User: Which surface of the CARDB domain-containing protein from Actinobacteria bacterium ADurb.Bin346 does this minibinder cover?

Target: MIADFKSVVNLTERRGVATIAPSVIFSPQILNEQDNYLIIKKGSQINVTINIENQGNVSENNVPVKATYTIQGVAKAEVKETAIELINPSEQKSVTFSGFSAHPGKKCELKIEAGPVENEVLMSNNVVVFKIMMEK

Starting binder: DEEEELLERLIAQLLDYMERVLNAPSLEELEESWYEFQEFAHRVFNDPDVSLLIKMRLYRMYYKFERFVRALL

Folding the sequences together gives this model.
């Protein structure tokens, strides 16, 4: 039986999760990209969905995911948190953060952080930052 | 057109990594080539000089291949 092929391939323990920038979906949708800003269609709020990948060969439980949204000229960030209950090796899981404030015409940053997990090897892939601006 | 040339080059590189995974002659080489494939893809995904549209195109290839390989393992 070839049931344990995964066990054989995983000769050395590796751990790490990544936030995958190109998996991002905004609501309202991205219209285009200008000067490193994602231009978002006008709407009443901003929602984001993004995929987290287990890059390691060990299953991870209760992986924290945090979104921090900052608005030009506004001192207080909007912070939302969730967790992925289980993510197996090479699996991707979607997380959604809803209800960020709409500020048409303002430069905003959305930072999404996954993990870290215990003894993580690849820390540079945990964090992505999106520069966004909702159209006026 | 510079964007099309970049996309074609990155697709070719990604395909080269995929071929190394598919043709790995041992379990050790398979594991090594798998991590090299992931590392290359994420280096592109995190490159500020690569547009999101190009990254999204490569991501579709990456995702399909990753799921294909997981199904074999």
């Amino acid at each position: 039986m070839i049931a344990d092929f995964k066990s054989v391939v995983n000769l050395t323990e590796r751990r790490g999760v990544a936030t995958i920038a190109p998996s991002v979906i905004f609501s309202p949708q991205i219209l285009n990209e200008q000067d490193n800003y994602l231009i978002i269609k006008k709407g009443s709020q901003i929602n984001v969905t993004i995929n987290i990948e287990n890059q390691g060969n060990v299953s991870e439980n209760n992986v924290p995911v945090k979104a921090t949204y900052t608005i030009q000229g506004v001192a207080k960030a909007e912070v939302k948190e969730t967790a992925i209950e289980l993510i197996n090796p090479s699996e991707q899981k979607s997380v959604t953060f809803s209800g960020f404030s709409a500020h048409p015409g303002k430069k905003c940053e959305l930072k999404i952080e996954a993990g870290p997990v215990e003894n993580e090897v690849l820390m540079s892939n945990n964090v992505v930052v999106f520069k966004i601006m909702m159209e006026k | 057109d510079e964007e099309e040339e970049l996309l074609e080059r990155l697709i070719a590189q990604l395909l080269d990594y995929m071929e190394r995974v598919l043709n790995a002659p041992s379990l050790e080489e398979l594991e090594e080539s798998w991590y090299e494939f992931q590392e290359f893809a994420h280096r592109v995904f995190n490159d500020p000089d690569v547009s999101l549209l190009i990254k999204m195109r490569l991501y579709r290839m990456y995702y399909k291949f990753e799921r294909f390989v997981r199904a074999l393992l």

Advisor: Its second and third helices cover the target's hydrophobic patches at Phe5/Val8 and Ile20/Pro22, along with polar Glu53, Gln55, Gln92 and Asn125. All structures and binding effects here come from computation, not measurement. Each mutant is compared with the baseline, the best design so far.

User: What do E31L and E66L do? Binder Glu31 grazes the target's Val9, Leu11 and Thr12, while Glu66 hydrogen-bonds to its Gln92 near the like-charged Glu53.

Advisor: The modelled interaction holds steady, so the baseline stays. Leu31 brushes the target's Val8, and Leu66 rests against its Gln92. Relieving repulsion may offset the lost hydrogen bond.

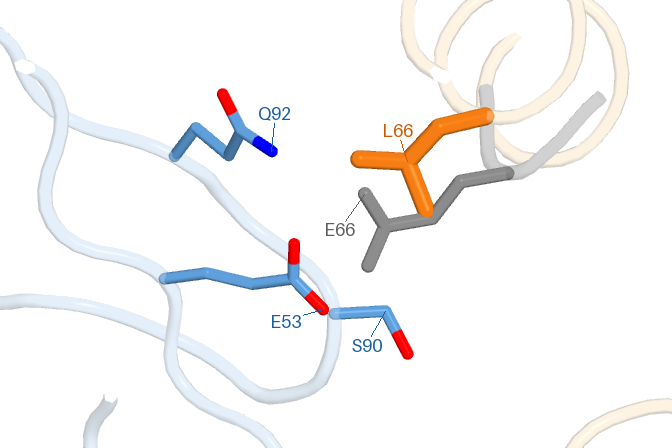
E66L near target Glu53, Ser90 and Gln92, with the old side chain gray, the new one orange and target residues blue. In every panel, a dashed line is a polar contact in that particular model; a bond that most other predictions lack is treated as absent in the text.

User: And E31L with Y63K? Binder Tyr63 lies against the target's Gln92.

Advisor: Predicted strength is about the same, and neither edit is kept. Leu31 now meets the target's Phe5 and Leu11, while Lys63 only skims its Asn51 and Gln92. A small gain and loss could be cancelling.

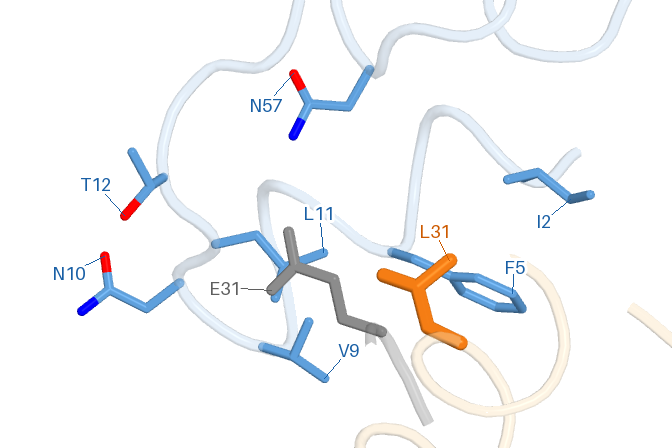
E31L near target Phe5, Val9 and Leu11.

User: What about E28L and L30E? Binder Glu28 has no lasting contact, and Leu30 sits against the target's Phe5.

Advisor: The modelled interaction gets weaker. Neither new residue engages the target, and the binder shifts away from the target's Val8 and Arg14. Glutamate is probably a poor partner for the hydrophobic ring that leucine covers.

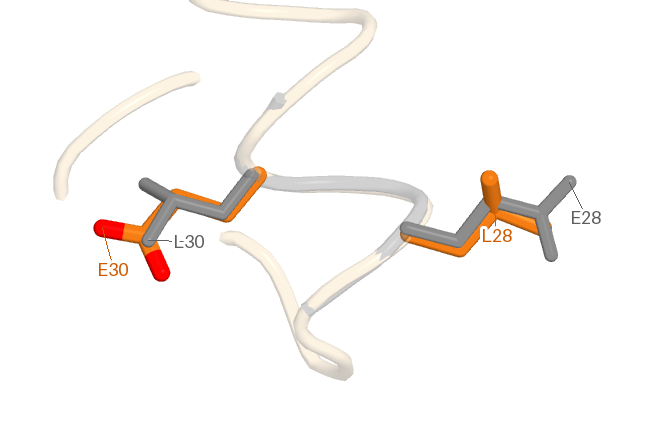
L30E and E28L, with the old binder laid onto the new pose and no target residue close enough to draw.

User: How does E31A fare with F40W? Binder Phe40 makes no regular contact with the target.

Advisor: Much weaker, in the model. Neither replacement makes contact, and the binder slips off the target's Phe5, Val8 and Arg14. Bulky tryptophan might disturb the binder's own helices, but the contacts don't establish a cause.

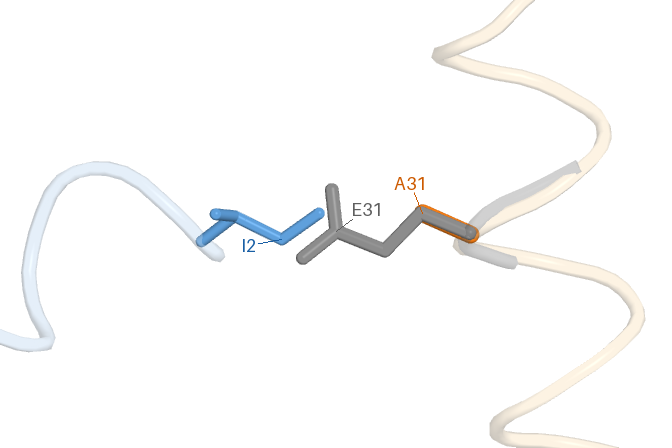
E31A near target Ile2, with the old binder laid onto the new pose.

User: And L30Q with L52M? These binder leucines touch the target's Phe5 and Leu38, respectively.

Advisor: The pair weakens the modelled interaction. Met52 keeps the target's Leu38 and adds a backbone hydrogen bond to its Glu33, but Gln30 loses Phe5 and the binder moves. Both polar replacements at 30 accompany a loss, suggesting a preference for nonpolar side chains.

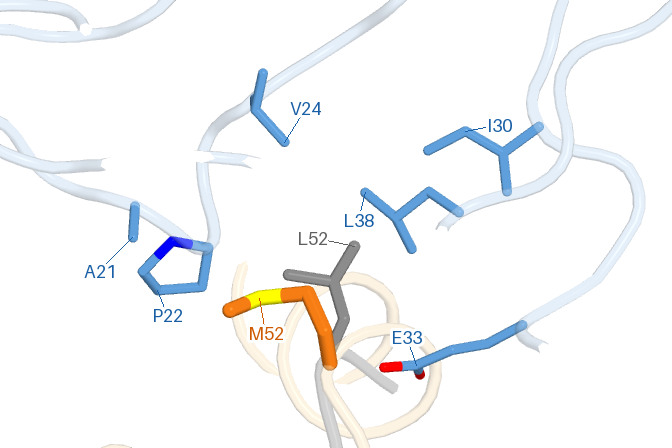
L52M near target Val24, Glu33 and Leu38.

User: What happens with Y62L and E66V? Binder Tyr62 lies against the target's Glu53 and hydrogen-bonds to it, while Glu66 bonds to its Gln92.

Advisor: The modelled interaction gets far weaker. The binder adopts a different pose, with neither new residue engaged. Since leucine is tolerated at 66, losing the tyrosine hydroxyl is the likelier cause, though valine also suits helices poorly.

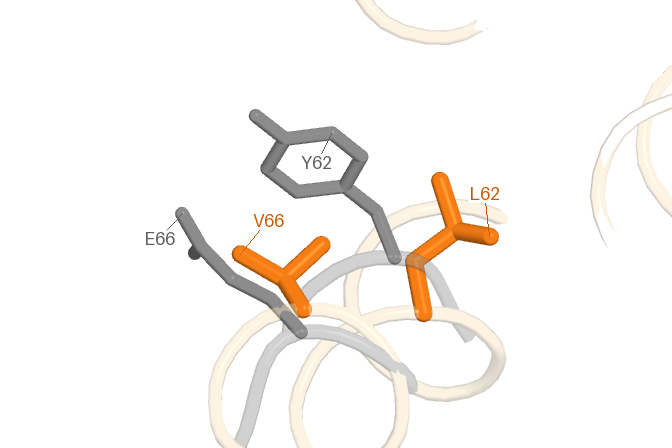
E66V and Y62L, with the old binder laid onto the new pose and no target residue close enough to draw.

User: Take Y59F, E66R and R70K. Binder Tyr59 hydrogen-bonds to the target's Asn51 and Gln92, Glu66 to its Gln92, and Arg70 to its Pro89 backbone.

Advisor: Together they make the modelled interaction weaker. Arg66 forms a salt bridge with the target's Glu53, but Lys70 loses contact. Phe59 still covers the target's Ile20, Pro22 and Ser23, yet has no hydroxyl for hydrogen bonding. The losses seem to outweigh the new charge pairing.

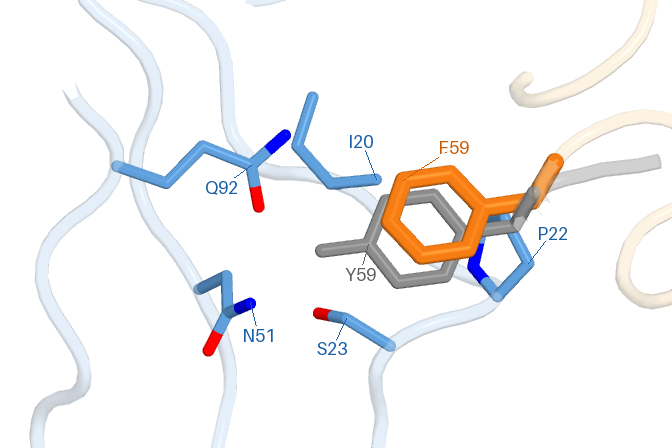
Y59F among target Ile20, Pro22, Ser23, Asn51 and Gln92.

User: What about E28R with E31A? Binder Glu28 is unengaged, and Glu31 skims the target around Val9.

Advisor: The modelled interaction gets stronger, and both edits enter the baseline. Arg28 hydrogen-bonds to the target's Val9 backbone, while Ala31 and the binder's Tyr35 meet its Phe5. Binder Trp34 gains the target's Ile2 and Ser90. A small nonpolar residue at 31 may let the helix settle closer, though arginine could matter as much. This also makes F40W the likelier cause of the earlier loss with E31A.

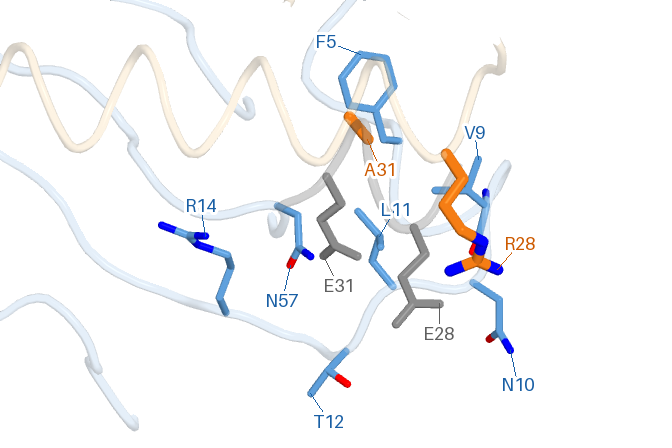
E31A and E28R near target Phe5, Val9 and Arg14.

User: And L27A, Y35R and Q38F? Binder Leu27 touches the target's Val8 and Val9, Tyr35 its Phe5 and Arg14, and Gln38 its Gln55.

Advisor: A much weaker modelled interaction results. The binder shifts, and all three positions disengage. Alanine offers less hydrophobic surface, arginine may repel the target's Arg14, and phenylalanine is a poor match for a polar partner, but their effects can't be separated.

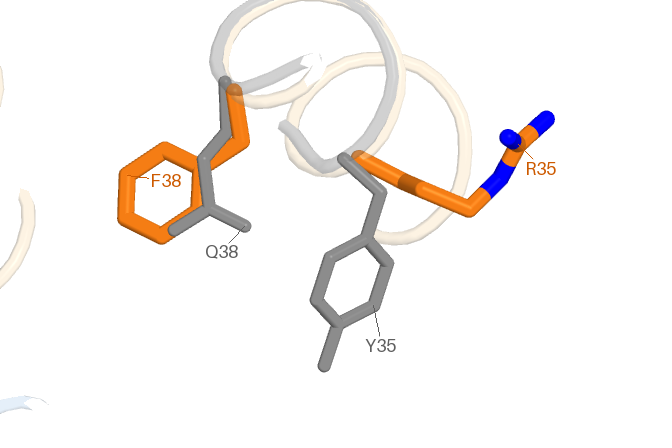
Y35R and Q38F, with the old binder laid onto the new pose and no target residue close enough to draw.

User: What do H42Y and N46S do? Binder His42 hydrogen-bonds to the target's Glu53 and Gln55, and Asn46 to its Asn125.

Advisor: They leave the modelled interaction far weaker. Neither replacement holds a contact, and the binder is displaced. Tyrosine may be too large for this polar site, and serine too short to reach its partner.

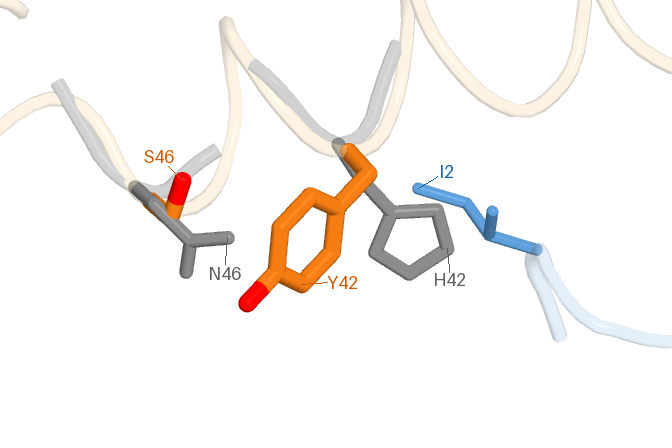
H42Y and N46S, with the old binder laid onto the new pose and target Ile2 drawn.

User: How about L53Q, Y62R and R70M? Binder Leu53 is unengaged, Tyr62 bonds to the target's Glu53, and Arg70 brushes its Ile2, Ser90 and Glu91.

Advisor: The modelled interaction gets much weaker, and the binder's placement is too uncertain to read contacts from. Tyr62 is again replaced in a large loss, which hints at its importance without isolating it.

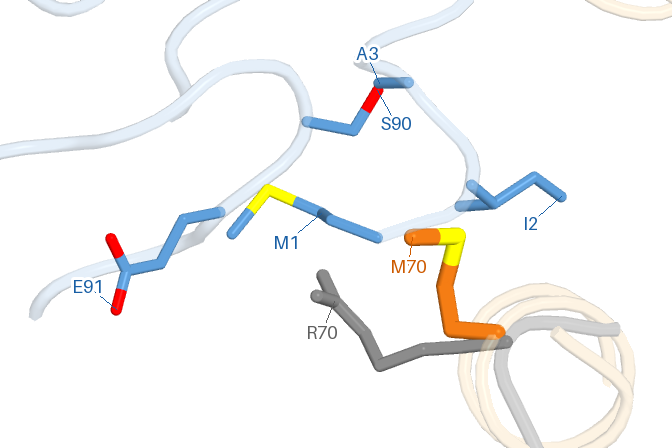
R70M near target Ile2, Ser90 and Glu91, with the mutant laid onto the earlier design's pose.

User: And A31I, W34N and L53R? Binder Ala31 and Trp34 touch the target's Phe5, Trp34 also reaches its Ile2 and Ser90, and Leu53 is free.

Advisor: Far weaker again, by prediction. In a shifted pose, Ile31 merely grazes the target's Arg14, Asn34 touches nothing consistently, and Arg53 makes a backbone hydrogen bond with its Glu33. Removing tryptophan's broad hydrophobic face is a plausible cause.

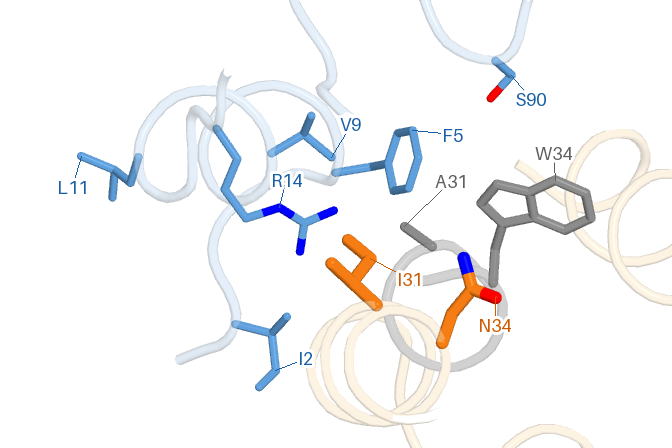
A31I and W34N near target Ile2, Phe5, Arg14 and Ser90.

User: What about N46H, M56R and R70L? Binder Asn46 bonds to the target's Asn125, Met56 lies against its Pro22, and Arg70 brushes its Ile2, Ser90 and Glu91.

Advisor: This mutant strengthens the modelled interaction and becomes the baseline. His46 hydrogen-bonds to the target's Thr19 and Asn125 backbone. Arg56 still covers the target's Pro22 and adds bonds to the backbone there and at Val24, while Leu70 nestles against its Ile2 and Ser90. Satisfying exposed backbone groups probably helps, even though binder Arg28 loses its bond.

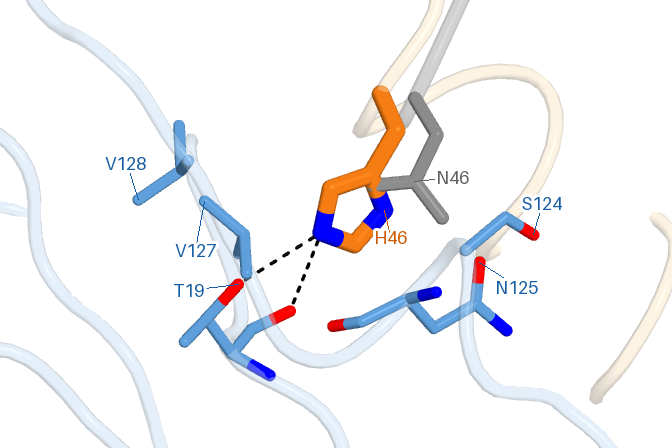
N46H near target Thr19, Asn125 and Val128.

User: And H42D with E66K? Binder His42 bonds to the target's Glu53 and touches its Gln55, while Glu66 bonds to its Gln92, close to Glu53.

Advisor: The modelled interaction gets stronger, so both edits are carried forward. Lys66 replaces repulsion with a salt bridge to the target's Glu53. Asp42 hydrogen-bonds to the target's Gln55, as do binder Gln38 and Tyr62. Charge matching likely contributes, but the earlier mutant containing E66R shows that this bridge doesn't guarantee a gain.

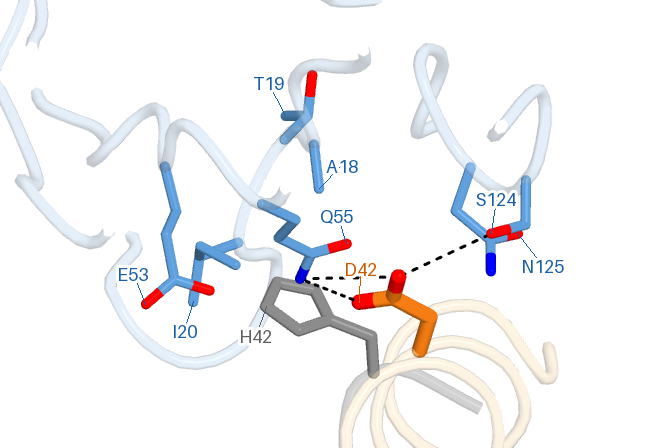
H42D near target Glu53, Gln55 and Asn125.

User: What happens with E39Q and S51F? Binder Glu39 forms a salt bridge with the target's Arg14, and Ser51, in a loop, grazes its Glu33.

Advisor: The modelled interaction weakens sharply. Gln39 only brushes the target's Leu122, and Phe51 leans on its Glu33. Neutralizing glutamate removes the bridge, a likely cost, although changing the loop may also hurt.

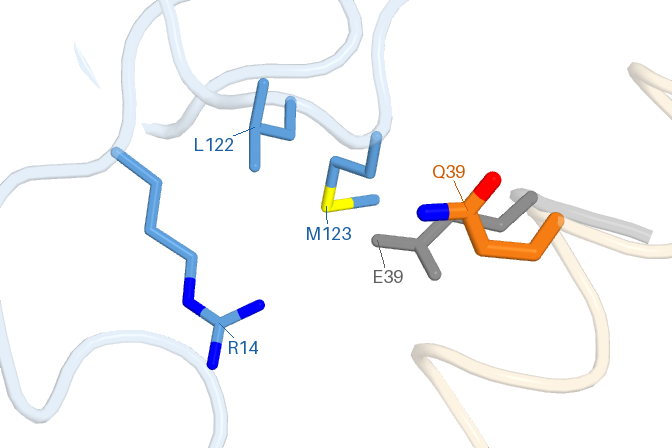
E39Q near target Arg14, Leu122 and Met123.

User: And F45I, S51K and R56M? Binder Phe45 touches the target's Pro22, Ser51 grazes its Glu33, and Arg56 bonds to its Pro22 and Val24 backbone.

Advisor: Here the modelled interaction gets far weaker. Ile45 contacts the target's Ile20 and Pro22, and Lys51 its Glu33. Met56 keeps Pro22 but cannot donate arginine's hydrogen bonds, which may explain part of the loss. Both mutants replacing binder Ser51 fare badly, so that edit is also suspect.

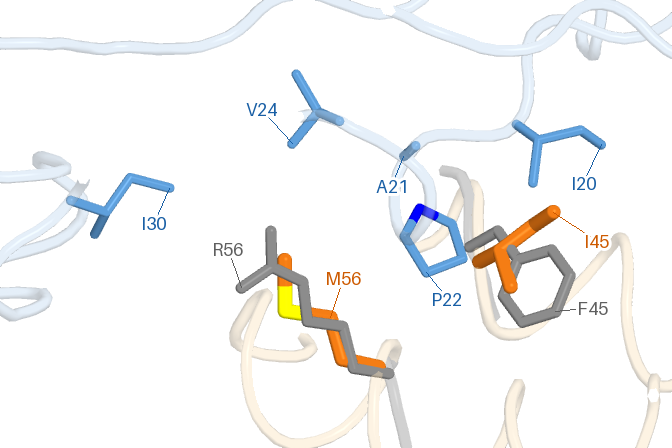
R56M and F45I near target Ile20, Pro22 and Val24.

User: What about A31V and L53A? Binder Ala31 touches the target's Val8, and Leu53 skims its Glu33.

Advisor: The modelled interaction is essentially unchanged, and the baseline stands. Val31 reaches the target's Val8 and Val9, while Ala53 still skims its Glu33. Both positions appear to have some latitude.

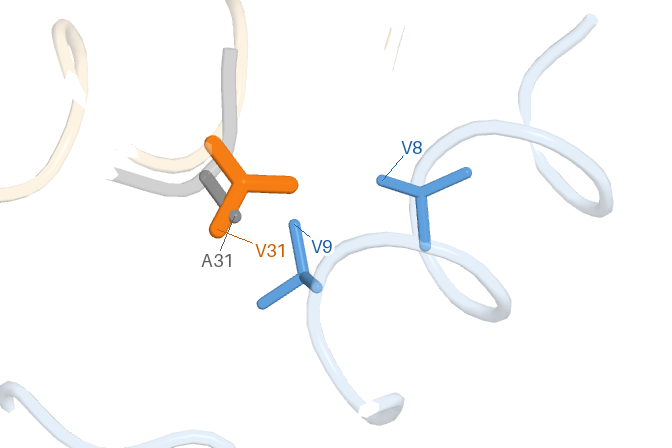
A31V beside target Val8 and Val9.

User: And L30A, Y35L and L70E? Binder Leu30 touches the target's Phe5, Tyr35 touches its Arg14 and bonds to its Val9 backbone, and Leu70 grazes its Phe5 and Ser90.

Advisor: They make the modelled interaction much weaker. Ala30 retains the target's Phe5 and Glu70 brushes its Ser90, but Leu35 disengages, and binder Leu27 and Gln38 lose contacts too. Removing tyrosine's ring and hydroxyl may loosen the whole helix, though the other edits could contribute.

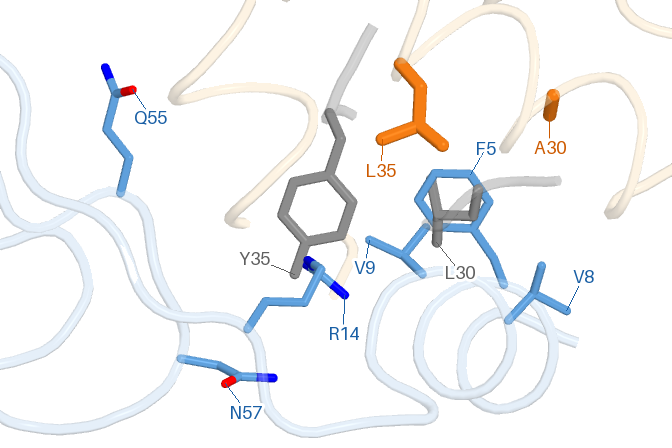
Y35L and L30A near target Phe5, Val8, Val9 and Arg14.

User: Which design is best overall, and what does this target want?

Advisor: The best carries E28R, E31A, H42D, N46H, M56R, E66K and R70L. Its modelled interaction is far stronger than the starting binder's, with a confidently predicted interface.

Final binder: DEEEELLERLIAQLLDYMERVLNAPSLRELAESWYEFQEFADRVFHDPDVSLLIKRRLYRMYYKFKRFVLALL

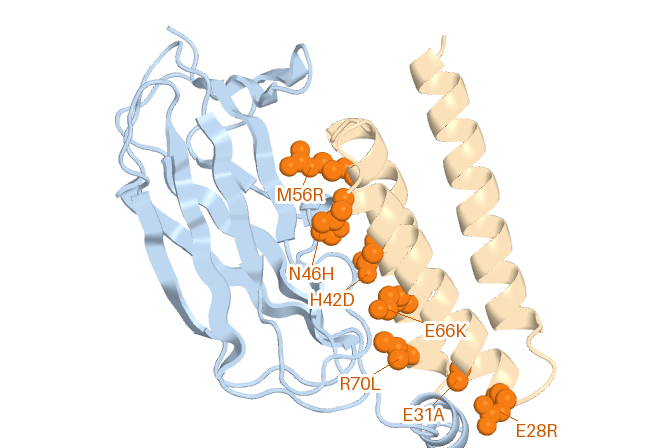
The final complex, with the target pale blue, the binder pale orange and side chains that differ from the start as orange spheres.

Advisor: The predictions favor hydrophobic cover for the target's Phe5 and Val8 from binder Leu27, Leu30 and Trp34, with alanine or valine at 31. Around the target's Pro22, they favor binder Phe45 and Tyr59, with Leu52 covering the nearby Val24 and Leu38.

Polar partners matter too. Binder His46 and Arg56 supply hydrogen bonds to target backbone, and Gln38 and Asp42 engage the target's Gln55. Binder tyrosines 35, 59 and 62 combine ring contact with hydrogen bonding. Opposite charges pair binder Glu39 with target Arg14, and binder Lys66 with target Glu53.

The predictions disfavor polar residues at binder positions 30 and 34, replacing those tyrosines, neutralizing Glu39, and bulkier residues at 40, 42 or 51. Because every mutant combines edits, each of these preferences remains an inference.